# Substitutions in a nanobody against an archaeal RelE/ParE toxin

The target is a type II toxin-antitoxin system RelE/ParE family toxin from Archaea.

Target sequence: MNYEVHLSSNAYSFLKRLEKGYRTRIIGKLEMLSREPYMKDVKKIAGRKESLFRVRVGPYRILYEVLEEKKVILVIKIDKRSRVYR

Starting nanobody (numbered sequentially along the chain): QVQLQESGGGLVQAGGSLRLSCAASGRTSSVSAMGWFRQAPGTEREFVAAISRRSGRAYYADSVKGRFTISIDKAKNTVYLQMNSLKPEDTAVYYCAAGNIFFFPEGRRYWGQGTQVTVSS

Co-folded model of the target and the binder:
């Protein structure tokens, strides 16, 4: 139980509006990340000054940053993976 | 594995104050935060406030910001909720909780049994 999980305002608002079933699944994934932020099913995002990662939960993608010095996971945003601009 | 004991609930007039306490025991190292949810009849349990056991950083629901203050005594493993300027809308059963993801009731966590807060007009 090693990392604190913080939500950006956008991530919090997204989860608040989300239907309960998917909110439960996303929160479950965040609990797993709090124990193991570098799980093998996450993807590191290149080219950033901080370690940025993404992970999927159903149709949703969670973008987060690991602040190792403080032992914090900052959830930057959560969005749907749809191809909205096809 | 973590036991939570609440106290401090009661009946108070609008505009008044109450202080809730929650003592934690057991394997408290397994949780990073403690805090409070509340539930009025016919509603979902909603987040009120949380505090990090490591940093002491506090988080509040919008409906209580500026009126409620959460604090922690790490030596006693006890969190406090100072509730000022109470309104009838604050009437609920208040549950102490301990866990790692705190902002929504869906997370896995330990719960106290709840303490009633009733705010009369």
């Amino acid at each position: 139980m090693n990392y604190e999980v913080h939500l950006s305002s956008n991530a919090y608002s997204f989860l608040k509006r989300l239907e309960k079933g998917y909110r439960t699944r996303i929160i479950g994934k965040l609990e797993m990340l709090s124990r193991e932020p570098y799980m093998k099913d996450v993807k590191k995002i290149a080219g950033r000054k901080e370690s940025l990662f993404r992970v999927r939960v159903g149709p949703y993608r969670i973008l987060y940053e690991v602040l190792e010095e403080k032992k914090v996971i900052l959830v930057i945003k959560i969005d749907k993976r749809s191809r909205v601009y096809r | 594995q973590v036991q939570l004991q609440e106290s401090g609930g009661g009946l108070v007039q609008a505009g008044g104050s109450l202080r809730l306490s929650c003592a934690a025991s057991g394997r408290t190292s397994s949780v990073s935060a403690m805090g409070w949810f509340r539930q009025a009849p016919g509603t979902e349990r909603e987040f009120v406030a949380a505090i990090s056991r490591r940093s002491g950083r506090a988080y509040y629901a919008d409906s209580v910001k500026g009126r409620f203050t959460i604090s922690i005594d790490k030596a006693k493993n006890t969190v406090y909720l100072q509730m000022n300027s109470l309104k009838p809308e604050d009437t609920a059963v208040y549950y102490c909780a301990a866990g790692n993801i705190f902002f929504f009731p869906e997370g896995r966590r330990y719960w106290g049994q709840g303490t009633q807060v009733t705010v009369s007009s």

All structures here are predicted, and every effect on binding is computed from them rather than measured.

## The aromatic stretch of CDR3

Under F103V/F104D, interaction with the target is predicted to be disfavoured. In the parent, here the starting nanobody, Phe103 rests against target Leu7 and Tyr12, while Phe104 lies among Tyr12, Leu15, Lys16, Arg23 and Ile27. The mutant has no reliable placement on the target. Removing both rings and putting a charge into a largely nonpolar patch is a plausible cause.

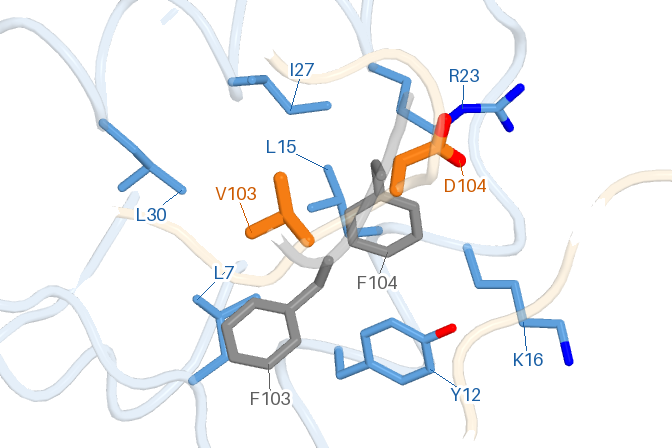
F103V/F104D near target Leu7, Tyr12, Leu15 and Ile27, with old side chains gray, new ones orange and target residues blue. The close-ups each come from a single predicted structure, whose polar contacts are dashed; only those that persist from model to model count as bonds in the text.

Mutant N100D/F104I is computed to be affinity-lowering, and its pose is uncertain. The parent's Asn100 only grazes target Val5 and Ser34. Isoleucine keeps position 104 hydrophobic, but it may not span the patch as a flat ring does. The added charge at 100 could also be responsible.

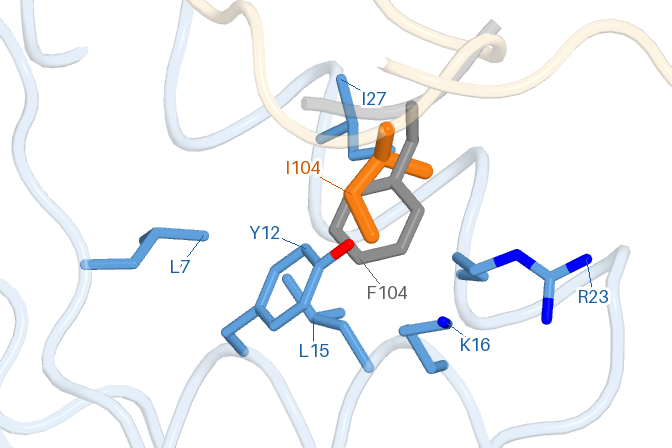
F104I beside target Tyr12, Leu15, Lys16, Arg23 and Ile27.

## CDR2 and the flanks of CDR3

After S52A, the predicted affinity is higher. In CDR2, Ser52 gives up its hydrogen bond to Glu4 on a target strand, and alanine simply sits against that residue. The neighbours appear to compensate: the binder's Arg54 now leans on Glu4, and Ser55 hydrogen-bonds to it, including through the backbone. This mutant becomes the parent.

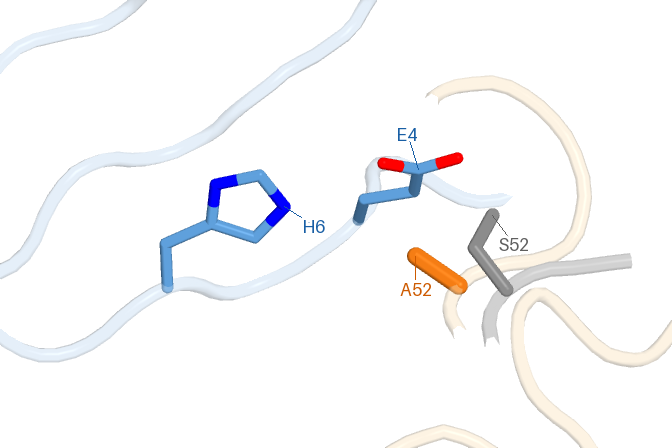
S52A next to target Glu4 and His6.

The I101L/R108Y mutant is expected to bind much more strongly than the parent. Leu101 keeps isoleucine's contacts with target Val5, Leu30 and Glu31 but leaves Ile27. Arg108 had touched Glu31 and made a backbone hydrogen bond to it, whereas Tyr108 has no lasting contact. Elsewhere, the binder's Tyr59 and Phe102 settle against target His6 as Arg57 loses its hydrogen bond there.

These contacts don't readily explain so large a gain, and neither substitution can be credited alone. Both are carried forward.

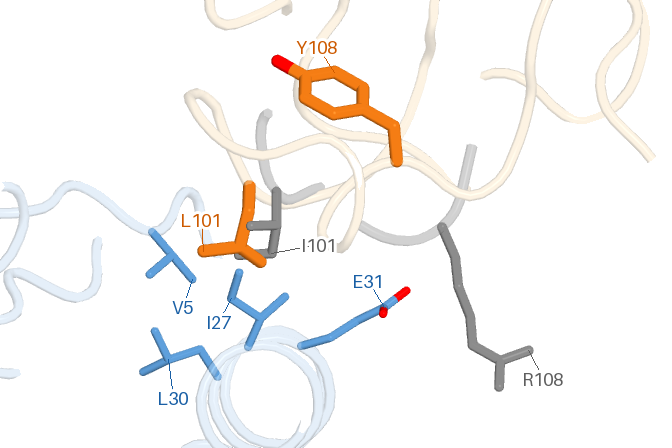
I101L/R108Y with target Val5, Ile27, Leu30 and Glu31.

Under S55G/Y59K, the modelled interaction is strongly disfavoured. Glycine loses Ser55's hydrogen bonds to target Glu4. Tyr59 both hydrogen-bonds to target His6 and lies against it, while lysine hardly reaches it. The binder's Arg54 also loses its salt bridge to Glu4 and its bond to the Lys70 backbone. Phe104 gains contact with target Leu7, but that apparently cannot offset a looser CDR2.

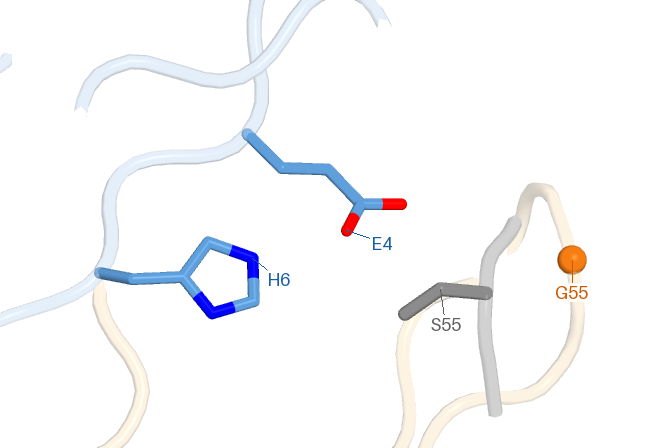
S55G beside target Glu4 and His6.

## Loop contacts with the strands and helices

Mutant R54S/F104L is predicted to be sharply affinity-lowering, with no dependable pose. The parent's Arg54 forms a salt bridge with target Glu4 and hydrogen-bonds to the backbone of Lys70 and Lys71. Serine has neither the charge nor the reach for this. Leucine also removes the ring at 104, so the loss could come from either loop.

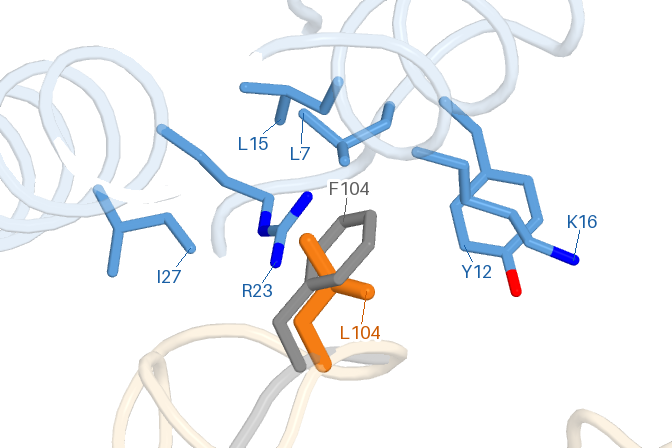
F104L among target Tyr12, Leu15, Lys16, Arg23 and Ile27.

After E106D/G107R, the expected affinity is much lower, and the complex cannot be modelled with confidence. The binder's Glu106 pairs with Arg23 on a target helix and rests against Thr24 and Ile27, while Gly107 just brushes Ile27. Aspartate keeps the charge but may fall short of Arg23, and arginine may crowd the loop against the helix.

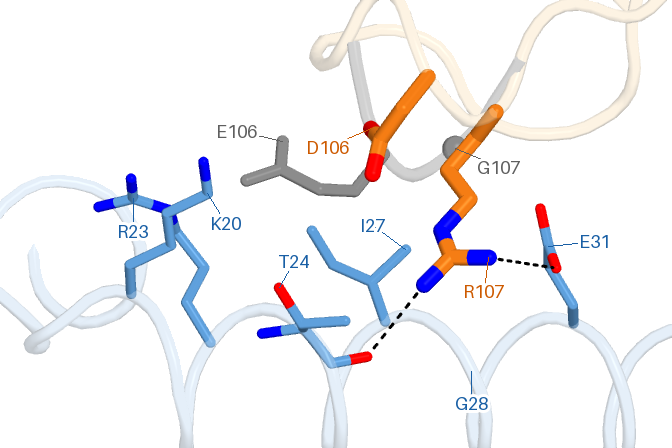
E106D/G107R facing target Arg23, Thr24, Ile27 and Glu31.

The S55N/N100E mutant is expected to bind far more weakly than the parent. In the parent, Ser55 hydrogen-bonds to target Glu4 and Asn100 to target Asn2, but the mutant finds no convincing binding position. Both replacements are still polar, yet their extra length may spoil the geometry. Glu100 also brings a negative charge toward an already acidic area.

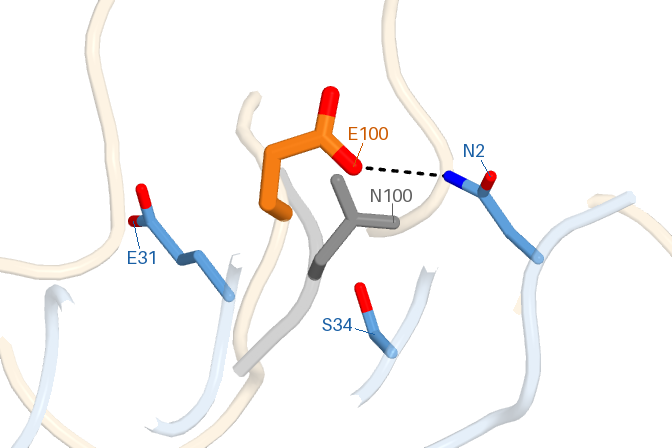
N100E near target Asn2, Glu31 and Ser34.

Under F103Y, binding is predicted to be heavily disfavoured. Tyrosine touches target Leu7 and Tyr12 just as phenylalanine does, so the local contacts don't explain it. The losses lie elsewhere: the binder's Ser30 and Asn100 release target Asn2, and Leu101 leaves Glu31. Accommodating the hydroxyl may shift the whole nanobody.

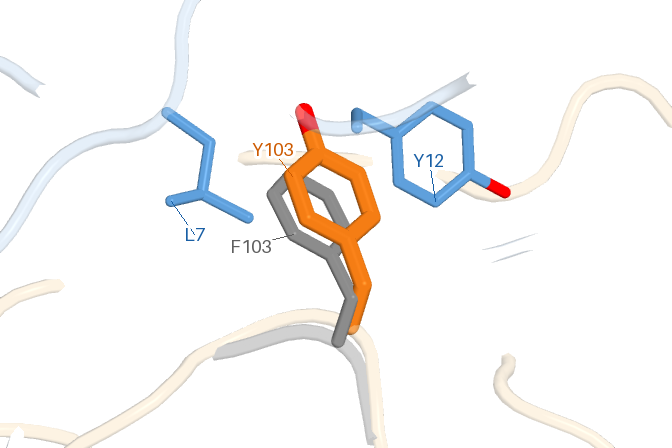
F103Y against target Leu7 and Tyr12.

## Around target Glu4 and Glu31

Mutant A52S/R109P is computed to be affinity-enhancing. Serine returns to position 52 and restores its hydrogen bond to target Glu4. Pro109 lightly touches Glu31, where Arg109 had no persistent contact. The binder's Ser32 now bonds to Glu4 and rests against it, while Arg54 loses its salt bridge and Ser55 its backbone bond there. Asn100 gains a backbone-to-backbone hydrogen bond with target Val5.

Both substitutions enter the parent. Since alanine was preferred earlier, either the preference at 52 depends on context or proline supplies the gain.

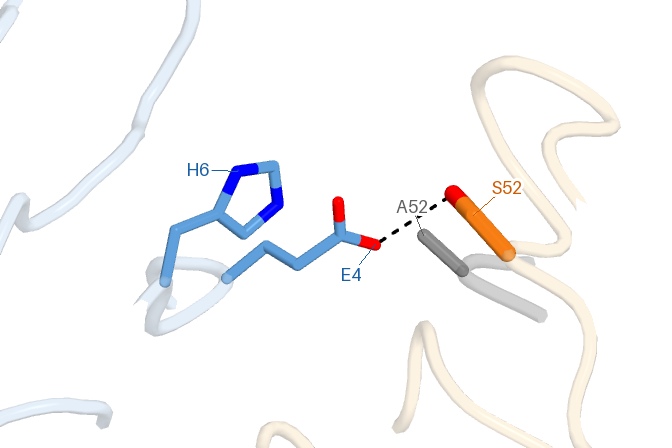
A52S next to target Glu4 and His6.

After N100M/F104Q, the predicted affinity is far lower and the pose unreliable. Besides its backbone bond to target Val5, the parent's Asn100 contacts Ser34, and Phe104 now reaches Leu7 along with its original partners. Polar glutamine seems a poor match for that patch, though the longer methionine could also disturb the backbone pairing.

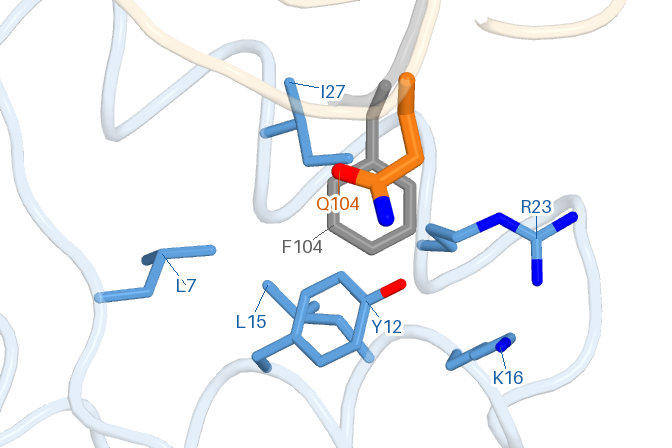
F104Q, with the mutant laid onto the parent's pose, among target Leu7, Tyr12, Leu15 and Ile27.

The P109S mutant is predicted to bind more weakly than the parent. Proline and serine both make only glancing contact with target Glu31, so the contacts offer no explanation. Proline restricts the backbone and may help hold CDR3 in its binding shape.

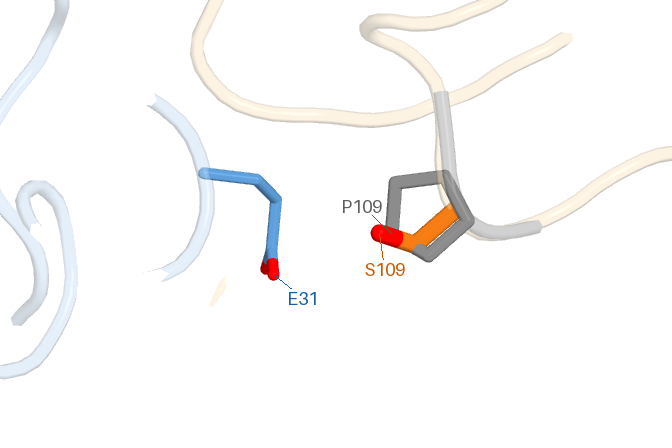
P109S near target Glu31.

Under S32E, the computed interaction is strongly disfavoured. In CDR1, Ser32 hydrogen-bonds to target Glu4 and sits snugly against it. Glutamate replaces that partnership with two negative charges close together, and repulsion is the likely problem. The effect extends to CDR3, where Leu101 loses target Glu31 and Phe104 loses Leu7.

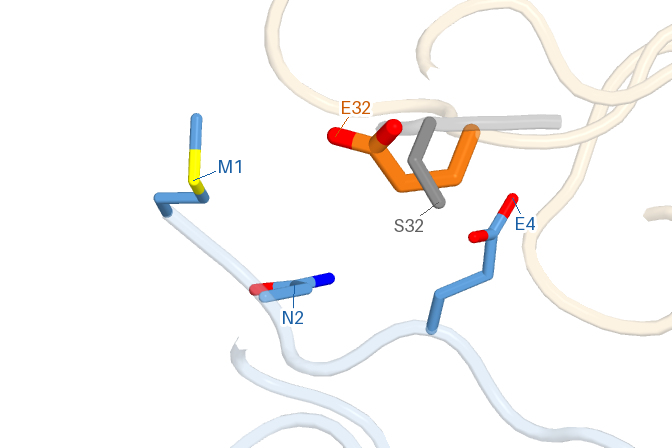
S32E beside target Met1, Asn2 and Glu4.

## CDR3 between strand and helix

Mutant N100K/F102L is predicted to be markedly affinity-lowering, and no trustworthy pose emerges. In the parent, Asn100 pairs with the backbone of target Val5 and Phe102 lies against Glu4. A positive charge at 100 might seem to suit the acidic surroundings, but lysine may be too long to fit along the strand. Losing the ring at 102 could matter as much.

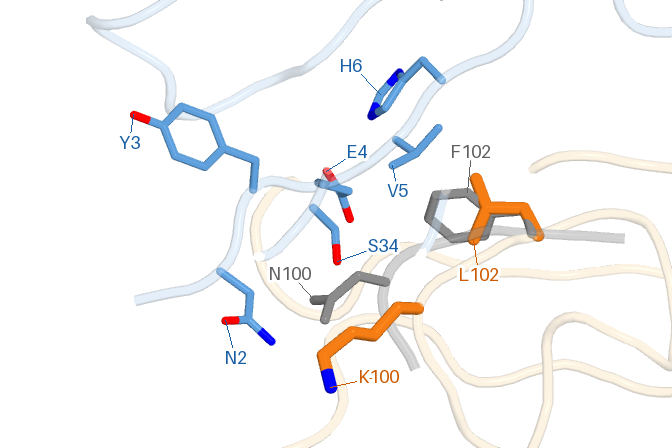
N100K/F102L alongside target Asn2, Glu4, Val5, His6 and Ser34.

After S52V/G107Y, the modelled affinity is much lower, with the nanobody's position left unresolved. Valine cannot make Ser52's hydrogen bond to target Glu4. Alanine was tolerated without that bond, so valine's branching is the more likely issue at this site. Tyrosine also adds a large ring where Gly107 skims target Ile27 and Glu31.

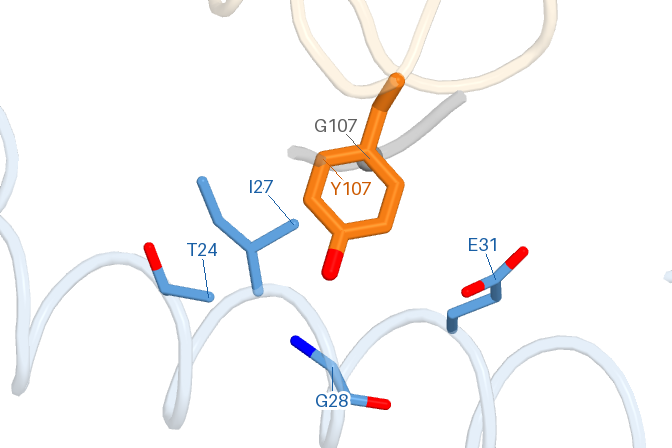
G107Y facing target Thr24, Ile27, Gly28 and Glu31.

The L101T/F102P mutant is expected to bind far more weakly than the parent. Thr101 keeps target Val5 and picks up Ile27, but gives up leucine's contacts with Leu30 and Glu31. Pro102 touches Val5 and Leu7, whereas phenylalanine covered Glu4. The binder's Asn100 gains a hydrogen bond to Glu31, and Ser32 loses its bond to Glu4. The loop seems to settle differently, with less hydrophobic bulk to offer.

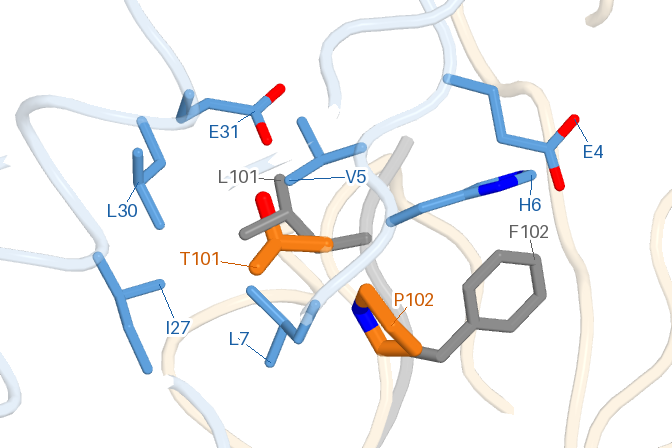
L101T/F102P with target Glu4, Val5, Leu7, Ile27, Leu30 and Glu31.

Under G107T, interaction is expected to be strongly disfavoured. Threonine makes fuller contact with target Ile27 than glycine does, and the binder's Arg54 and Tyr59 regain their bonds to Glu4 and His6. However, Asn100 loses both its backbone bond to Val5 and its contact with Ser34, and Leu101 leaves Leu30. A side chain at 107 probably displaces CDR3, which would also fit the arginine and tyrosine mutants.

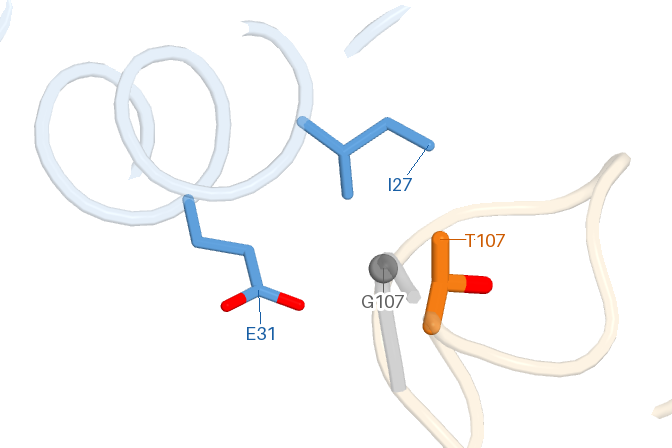
G107T beside target Ile27 and Glu31.

## What the target wants from a binder

The best design overall is the parent produced by A52S/R109P. With position 52 back to serine, it differs from the start by I101L/R108Y/R109P. It has a confidently modelled interface and is predicted to bind much more strongly than the starting nanobody.

Its sequence is: QVQLQESGGGLVQAGGSLRLSCAASGRTSSVSAMGWFRQAPGTEREFVAAISRRSGRAYYADSVKGRFTISIDKAKNTVYLQMNSLKPEDTAVYYCAAGNLFFFPEGYPYWGQGTQVTVSS

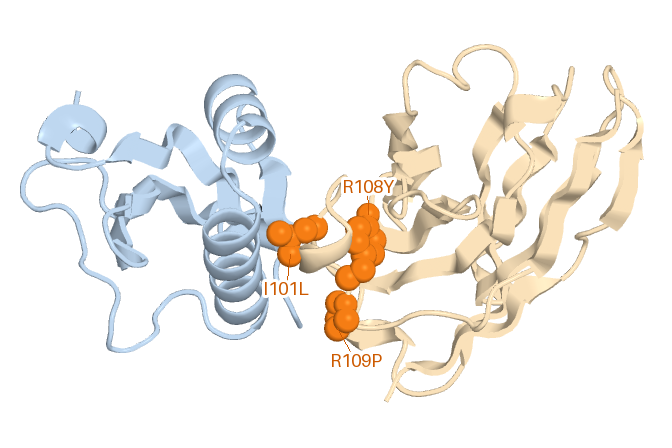
The final complex, with the target pale blue, the binder pale orange and side chains that differ from the start as orange spheres.

The predictions favour a hydrophobic CDR3 that spans the target's strand and helices. The binder's Leu101 covers Val5, Leu30 and Glu31, Phe102 lies against Glu4, and Phe103 meets Tyr12, where even an added hydroxyl is costly. Phe104 has the broadest reach, touching Leu7, Tyr12, Leu15, Lys16, Arg23 and Ile27. Every mutant lacking that ring fares worse, although each carries a second substitution.

Around this core, the models favour small hydrogen-bond donors at binder positions 32 and 52 for target Glu4, with alanine also workable at 52. They retain Arg54 to reach the backbone of target Asn2 and Lys71, Asn100 to pair with the Val5 backbone, and Glu106 to form a salt bridge with Arg23. Glycine at 107 and proline at 109 are preferred despite scant contact, probably for the loop shape they allow.

The predictions argue against an acidic residue facing target Glu4, added bulk at binder position 107, and trading away the CDR3 phenylalanines. A new contact is unlikely to help if it pulls CDR3 away from target Val5 and Leu30.